Biochemist: The target is a macrolide ABC transporter ATP-binding protein, and the binder is a nanobody.

Target sequence: MIELKGVKKIYQMDHVKVAALRGIDLKIEEGEYVAIMGPSGSGKSTLMHIIGCLDRPTEGLYIFRNTPVHELTEEKLAEIRRDRVGFVFQNFNLLPRITARENVELPMIYKGIKAKERHQRAVELLRKVGLGARVNHKPTELSGGERQRVAIARALANEPDIILADEPTGNLDTKTEEEILKIFDQLWDEGKTIIVVTHDPEVAAHAKRIIHIRDGKIVD

Starting nanobody: EVQLVESGGGLVKPGGSLRLSCAASGFSISNYIMAWFRQAPGKEREFVSAITPGGRTSYVDSVKGRFTISRDNAKNSLYLQMNSLRAEDTAVYYCAAFGLRFGWIPQLDYWGQGTLVTVSS

The two are predicted to dock like this:
């Protein structure tokens, strides 16, 4: 599924170079549930951004399903993000003035899915995450847990190859956190590939494989 | 200040035509999904049409073949050509812009105040 070989990420900041990733070798197979753990400044967010095609490596190889992502144009990267990667963020990133259903439909609008089809799929996905009664509610009418359920449904909209979650329970209480993590467990049971970036060992414990990153390198 | 201002609404007989315009200011529409929504009296706001930055269009089935969405990035404007109008098309029509980061990650939405279209004998 995902293969990184010697991946480096170097940021140019005026007169200083910062090496956020200093040679990452990583292989993630289809159907894995992987947690990427590390302290602030470790490079875990940079690694997640590269895996998610939000940024490209400075050096090294990134192969995604036989596609050499490191060689792609920005247009082709955008297509992979649209079609192959579902994102779940700590702050949800929901548009506040449209409904839960319309938020779930948005990736499908960008992909060109017909209105009737994307409406039906958005309702089905919201029902799947337990929000069948709230499809027409706006995010301002939803709890943090309900907002994250909408974000998970949105992440599934284009039938992605991977679900990539950045601190997906970081703004939630313990009970709500467990409910959200159960949804990820169920998605993994259905064969989805899940990658969670977190600093919280309890979140990481739901993963079947934990990868530790420190100072831009994978460590034991 | 970011603004979307709709115009071109009015009273028209069944079978008639109207062209709606939406002028954007305070941002460039070039990288936004632009859309039209409508709200009939006593009903929920519904999707009408959208156009992506790349020019791909979509329509709700009830308007397909009768309405045409277009954008003019140089004039920073969105349009909706409405032909063969019916009584059920009577609604306030809203222009919307959806700002996406990295092609599909939502960041923000902008909405106009709406323009009234009345289709009546």
């Amino acid at each position: 599924m995902i293969e990184l070989k010697g991946v480096k990420k170097i940021y140019q900041m005026d007169h200083v170079k910062v090496a956020a990733l200093r040679g990452i070798d990583l292989k993630i197979e289809e159907g894995e549930y992987v947690a990427i753990m590390g302290p602030s400044g470790s490079g875990k967010s940079t690694l997640m951004h590269i895996i998610g095609c939000l940024d490209r490596p400075t050096e090294g190889l990134y192969i995604f399903r036989n596609t050499p992502v490191h060689e792609l144009t920005e247009e082709k990267l955008a297509e992979i993000r649209r079609d192959r990667v579902g994102f779940v963020f700590q702050n949800f990133n929901l548009l506040p003035r449209i409904t839960a259903r319309e938020n779930v439909e948005l990736p499908m609008i960008y992909k060109g899915i017909k209105a009737k089809e994307r409406h039906q799929r958005a309702v089905e996905l919201l029902r799947k995450v337990g929000l069948g009664a709230r499809v027409n509610h706006k995010p301002t009418e939803l709890s943090g847990g309900e907002r994250q359920r909408v974000a998970i449904a949105r992440a599934l909209a284009n039938e992605p190859d991977i679900i990539l979650a950045d601190e997906p329970t970081g703004n939630l209480d313990t009970k709500t956190e467990e409910e959200i993590l159960k949804i990820f467990d169920q998605l993994w049971d259905e064969g989805k590939t899940i990658i969670v970036v977190t600093h919280d060992p309890e979140v990481a414990a739901h993963a079947k494989r934990i990868i530790h990153i420190r100072d831009g390198k994978i460590v034991d | 200040e970011v603004q979307l201002v709709e115009s071109g609404g009015g009273l028209v007989k069944p079978g008639g035509s109207l062209r709606l315009s939406c002028a954007a200011s305070g941002f460039s529409i070039s990288n936004y999904i632009m859309a039209w929504f409508r709200q009939a009296p006593g009903k929920e706001r519904e999707f009408v049409s959208a156009i992506t930055p790349g020019g791909r269009t979509s329509y709700v089935d009830s308007v397909k073949g009768r309405f045409t969405i277009s954008r003019d990035n140089a004039k920073n404007s969105l349009y909706l050509q409405m032909n063969s109008l019916r009584a059920e098309d009577t609604a306030v029509y809203y222009c919307a812009a959806f700002g996406l980061r990295f092609g599909w990650i939502p960041q923000l939405d902008y909405w106009g105040q709406g323009t009234l279209v009345t289709v009546s004998s």

What is the site like?

Structural biologist: It combines hydrophobic target residues, including Phe87, Phe89, Leu95, Ile109 and Tyr110, with basic ones such as Arg81 and Arg97. Numbering is sequential along each chain. All structures and effects here come from computation, not from experiment.

Biochemist: Each step makes a nanobody replacement in the best design so far, the reference. What does Ile105Thr do?

Structural biologist: It scores far below the start. Ile105, in CDR3, packs against the target's Phe87 and Phe89, whereas the variant cannot be placed reliably. A smaller, polar side chain probably suits those rings poorly.

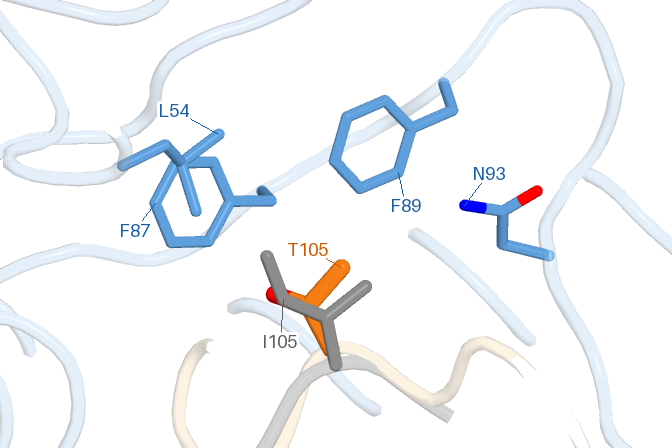
Ile105Thr near target Phe87 and Phe89, with the old side chain gray, the new one orange and target residues blue. Each close-up shows one of several predicted models, with close polar atoms joined by dashes; the text goes by what most predictions agree on, which may be fewer bonds.

Biochemist: And its neighbour, Trp104Pro?

Structural biologist: That is predicted to be severely damaging. Trp104 lies against the target's Arg81, Arg82, Phe87 and Pro107 and hydrogen-bonds to the Arg81 backbone. No dependable complex emerges with proline, which may distort the loop.

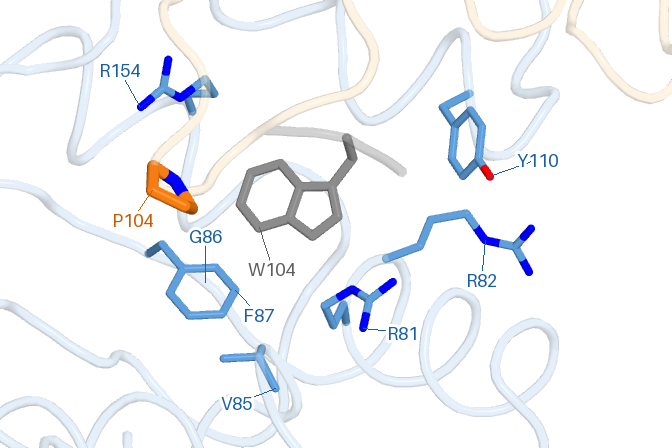
Trp104Pro laid onto the earlier pose, near target Arg81, Arg82 and Phe87.

Biochemist: What about Trp104Phe?

Structural biologist: It is predicted to be tolerated, scoring about level, so the reference stays. The ring meets the target's Phe89 instead of tryptophan's partners. Nanobody Phe102 and Ile105 lose packing on target Arg81 and Phe87 respectively, while nanobody Pro53 gains target Tyr110, perhaps in compensation.

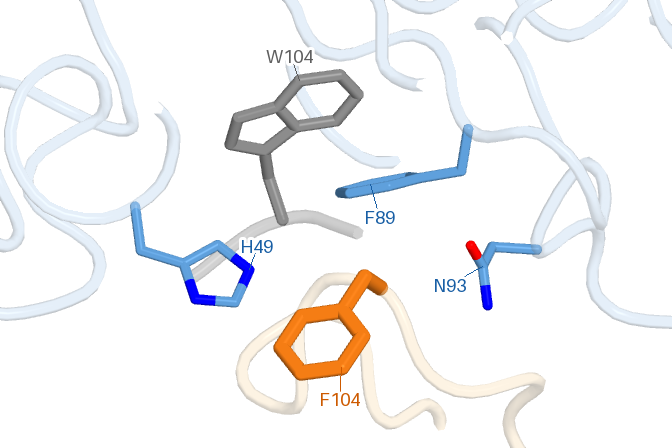
Trp104Phe with the old binder laid onto the new pose, near target His49, Phe89 and Asn93.

Biochemist: How does Leu100Ile fare?

Structural biologist: It is inferior by the score. This CDR3 leucine only grazes the target's Tyr110, yet the variant's placement is uncertain. So slight a contact does not explain the loss.

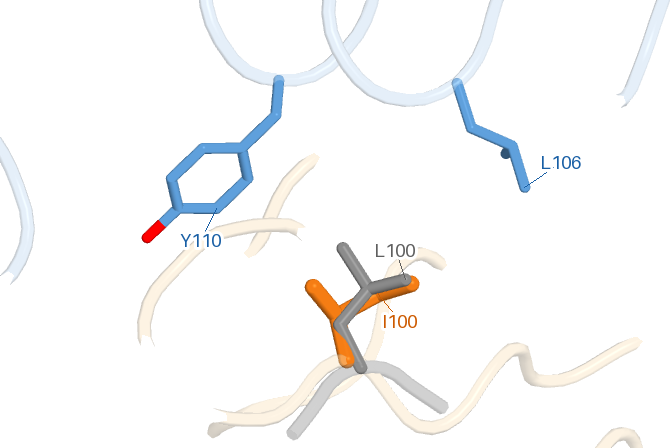
Leu100Ile beside target Leu106 and Tyr110.

Biochemist: And Leu108Lys?

Structural biologist: It scores far above the start and becomes the reference. At this CDR3 position, both side chains merely brush the target's Leu95, so contacts do not account for the gain. Possibly a polar residue is more comfortable at the interface's edge.

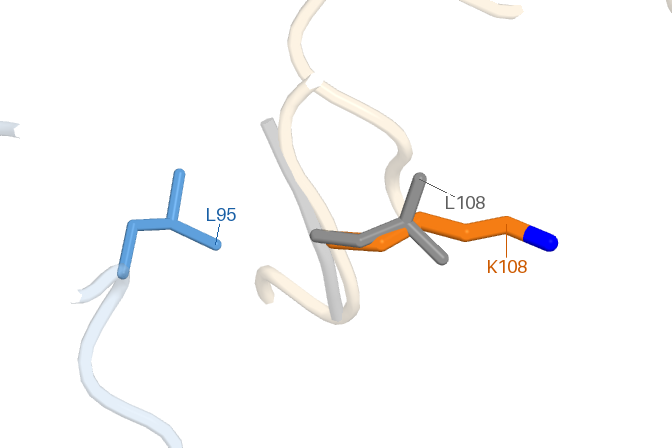
Leu108Lys beside target Leu95.

Biochemist: With Lys108 in place, what does Gly103Thr do?

Structural biologist: It is predicted to destabilize the complex greatly. The CDR3 glycine hardly meets the target's Tyr110, and threonine leaves no convincing arrangement. The loop may need glycine's small size or backbone freedom.

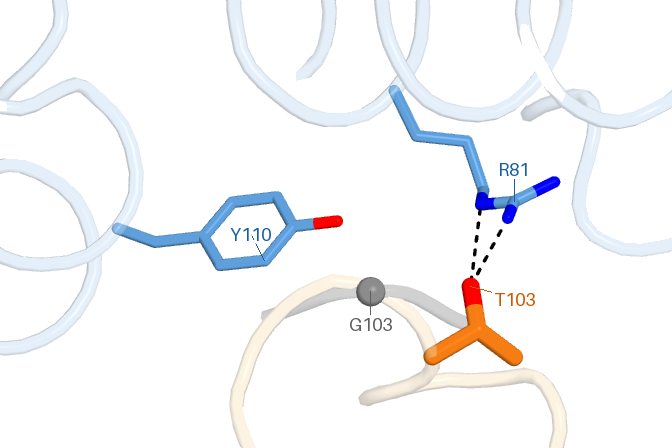
Gly103Thr near target Arg81 and Tyr110.

Biochemist: What about Phe102Tyr?

Structural biologist: It scores about the same and is not kept. Either CDR3 residue rests on the target's Leu54 and Arg81 and hydrogen-bonds to Arg81 through its own backbone. The hydroxyl seems to add little.

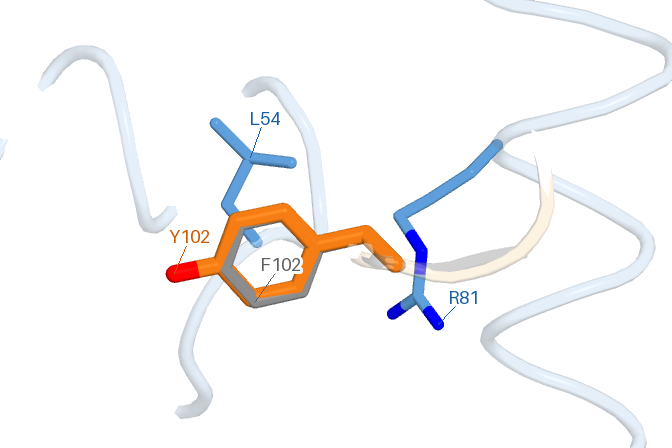
Phe102Tyr with target Leu54 and Arg81.

Biochemist: And Gly103Trp?

Structural biologist: That variant is predicted to bind far worse. Where glycine skims the target's Tyr110, tryptophan yields no trustworthy pose. As with threonine, crowding or backbone strain is plausible.

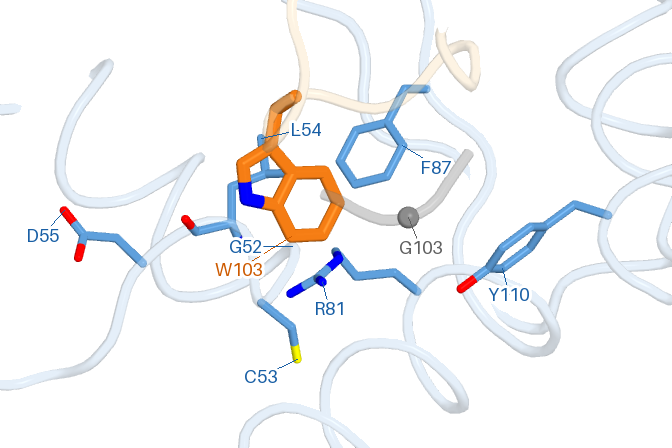
Gly103Trp laid onto the earlier pose, near target Leu54, Arg81 and Tyr110.

Biochemist: What happens with Asp109Ala?

Structural biologist: It scores far below the reference. Asp109, in CDR3, sits against the target's Leu95 and Arg97, and with alanine the docking is unresolved. Losing a negative charge near that arginine may be the cost.

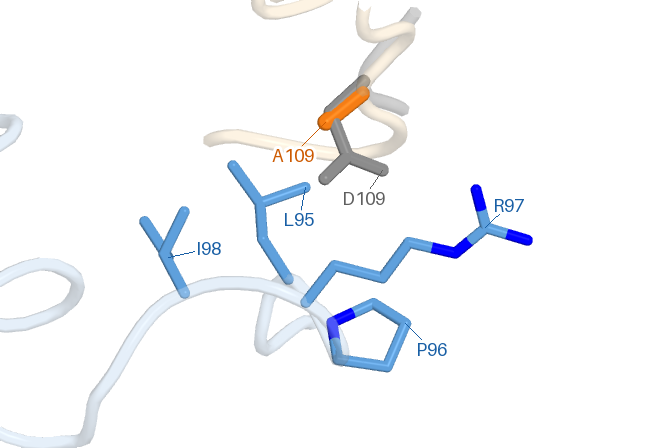
Asp109Ala near target Leu95, Pro96 and Arg97.

Biochemist: And Ile105Met?

Structural biologist: By the score, it is greatly inferior. Methionine keeps the target's Phe89 but loses Phe87, and nanobody Pro106 leaves target Arg154. New contacts from nanobody Pro53 and Gly103 to target Tyr110 apparently cannot compensate. Taken with threonine, this suggests that both shape and hydrophobicity matter.

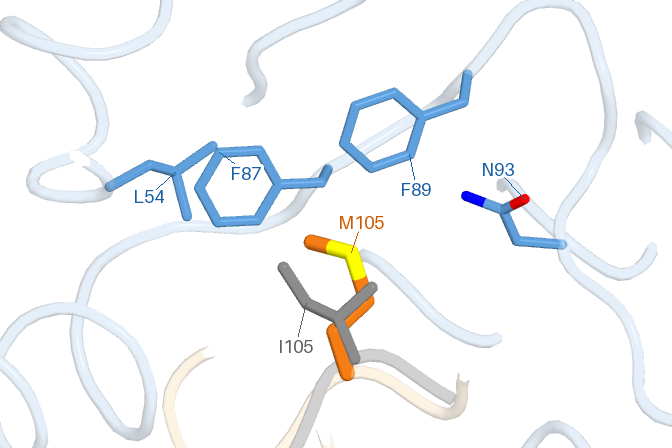
Ile105Met near target Phe87 and Phe89.

Biochemist: How about Asp109Glu?

Structural biologist: This replacement is predicted to be advantageous and joins Lys108 in the reference. Glutamate retains the target's Leu95 and Arg97, adding packing on Pro96 and a hydrogen bond to the Arg97 backbone. Its extra methylene probably improves reach while preserving the charge that alanine removes.

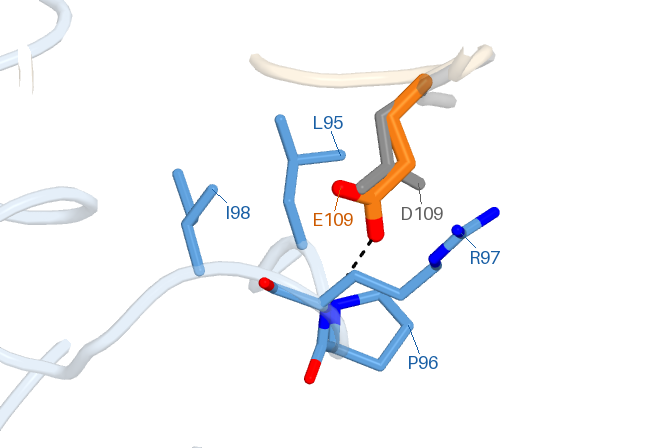
Asp109Glu near target Leu95, Pro96 and Arg97.

Biochemist: What does Ala50Leu do in CDR2?

Structural biologist: It is predicted to be highly damaging. Leucine packs against the target's Ile109, which alanine scarcely reaches, but nanobody Thr52 loses that same partner. Also gone are the salt bridge from nanobody Arg45 to target Glu102 and the hydrogen bond from nanobody Arg56 to the target's Lys111 backbone. The added bulk may push the surfaces apart.

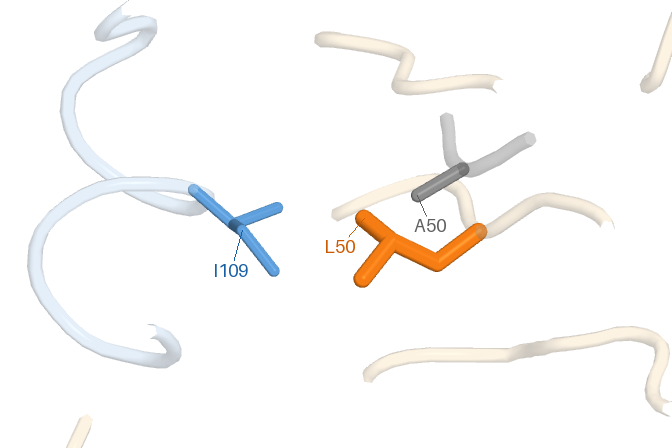
Ala50Leu beside target Ile109.

Biochemist: Back in CDR3, Gln107Pro?

Structural biologist: It scores far below the reference. Glutamine only lightly touches the target's Asn93 and Leu95, but the variant has no reliable placement. Proline restricts the backbone and removes its amide hydrogen, which could upset the loop.

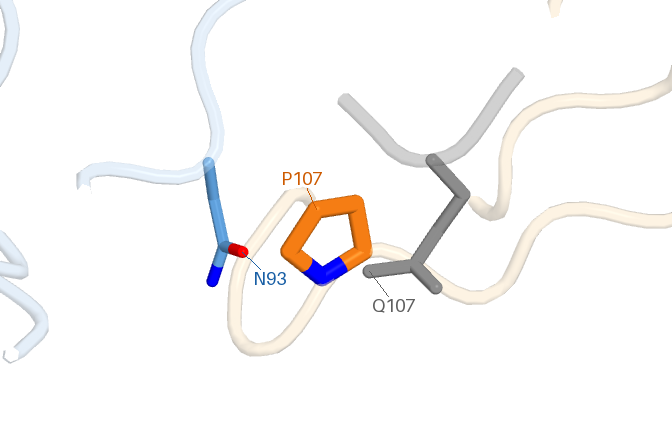
Gln107Pro beside target Asn93.

Biochemist: And Trp104Val?

Structural biologist: It is predicted to bind better and becomes the reference. Tryptophan here contacts a broad target patch, including Arg82, Phe87, Tyr110 and Arg154, and hydrogen-bonds to the Arg81 backbone. Valine packs on just Arg81 and Phe87. Meanwhile, nanobody Phe47 gains target Ala115, nanobody Pro53 gains target Tyr110, and nanobody Ile105 trades target Phe87 for Leu54. A compact residue without proline's constraint may let its surroundings settle better.

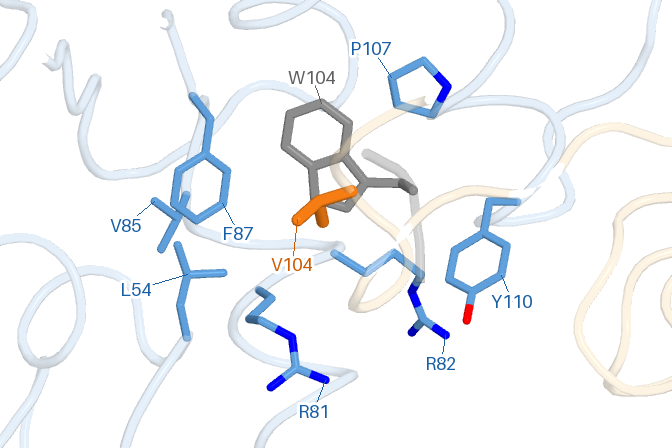
Trp104Val near target Arg81, Arg82, Phe87 and Tyr110.

Biochemist: What about Ile33Glu in CDR1?

Structural biologist: It is predicted to destabilize the complex severely. Isoleucine lies against the target's Ile109 and Tyr110, while glutamate gives no credible pose. Burying a charge on that hydrophobic patch is probably costly.

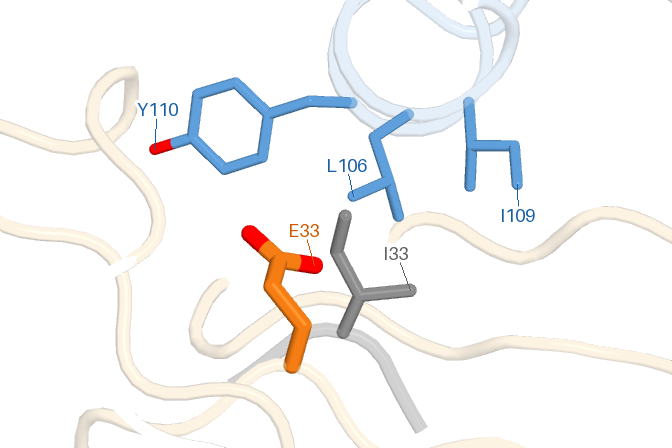
Ile33Glu near target Leu106, Ile109 and Tyr110.

Biochemist: And Gln107Tyr?

Structural biologist: The score is essentially unchanged, so glutamine stays. Both residues make only glancing contact with the target's Leu95. That fits the idea that proline's trouble here lies in the backbone.

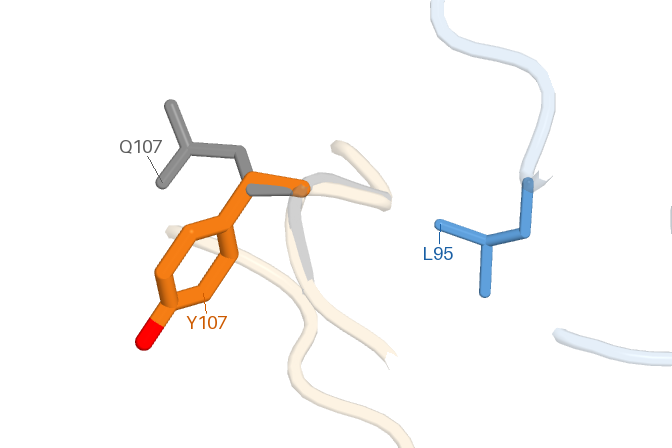
Gln107Tyr beside target Leu95.

Biochemist: How does Lys108Arg compare?

Structural biologist: It is predicted to be tolerated, with no clear gain, and lysine remains. Both are positively charged and only graze the target's Leu95.

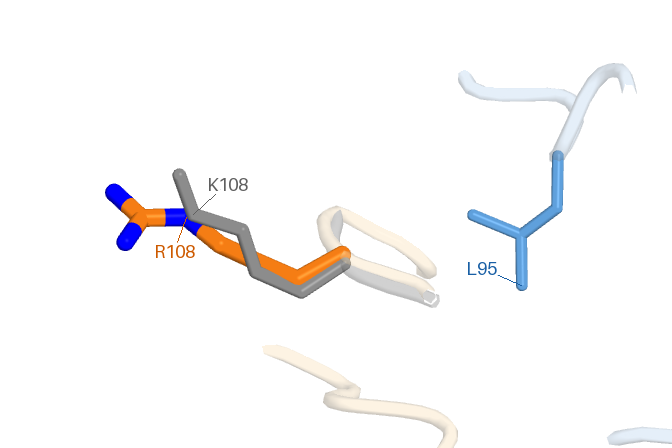
Lys108Arg beside target Leu95.

Biochemist: Which design ranks highest overall?

Structural biologist: The one carrying Trp104Val, Leu108Lys and Asp109Glu. It scores far above the start, and its interface is confidently predicted.

Its sequence: EVQLVESGGGLVKPGGSLRLSCAASGFSISNYIMAWFRQAPGKEREFVSAITPGGRTSYVDSVKGRFTISRDNAKNSLYLQMNSLRAEDTAVYYCAAFGLRFGVIPQKEYWGQGTLVTVSS

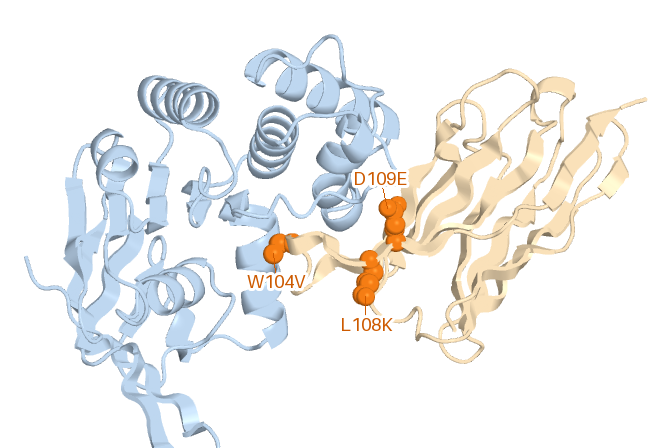
The whole final complex, with the target pale blue, the binder pale orange and side chains that differ from the start as orange spheres.

Biochemist: So what does this target want from a binder?

Structural biologist: The predictions favor an interface carried largely by CDR3. An aromatic residue at nanobody position 102 meets target Leu54 and Arg81, compact valine at 104 meets target Arg81 and Phe87, and isoleucine at 105 meets target Leu54, Phe89 and Asn93. They also favor an acid at nanobody 109, preferably glutamate, beside target Arg97, along with lysine or arginine at nanobody 108 and hydrophobic Ile33 in CDR1. Nanobody Phe98, Pro106 and Trp111 add packing, though no step tests them.

In the nanobody, the predictions argue against replacing Gly103, proline at 104 or 107, threonine or methionine at 105, isoleucine at 100, alanine at 109, extra bulk at 50 and a negative charge at 33.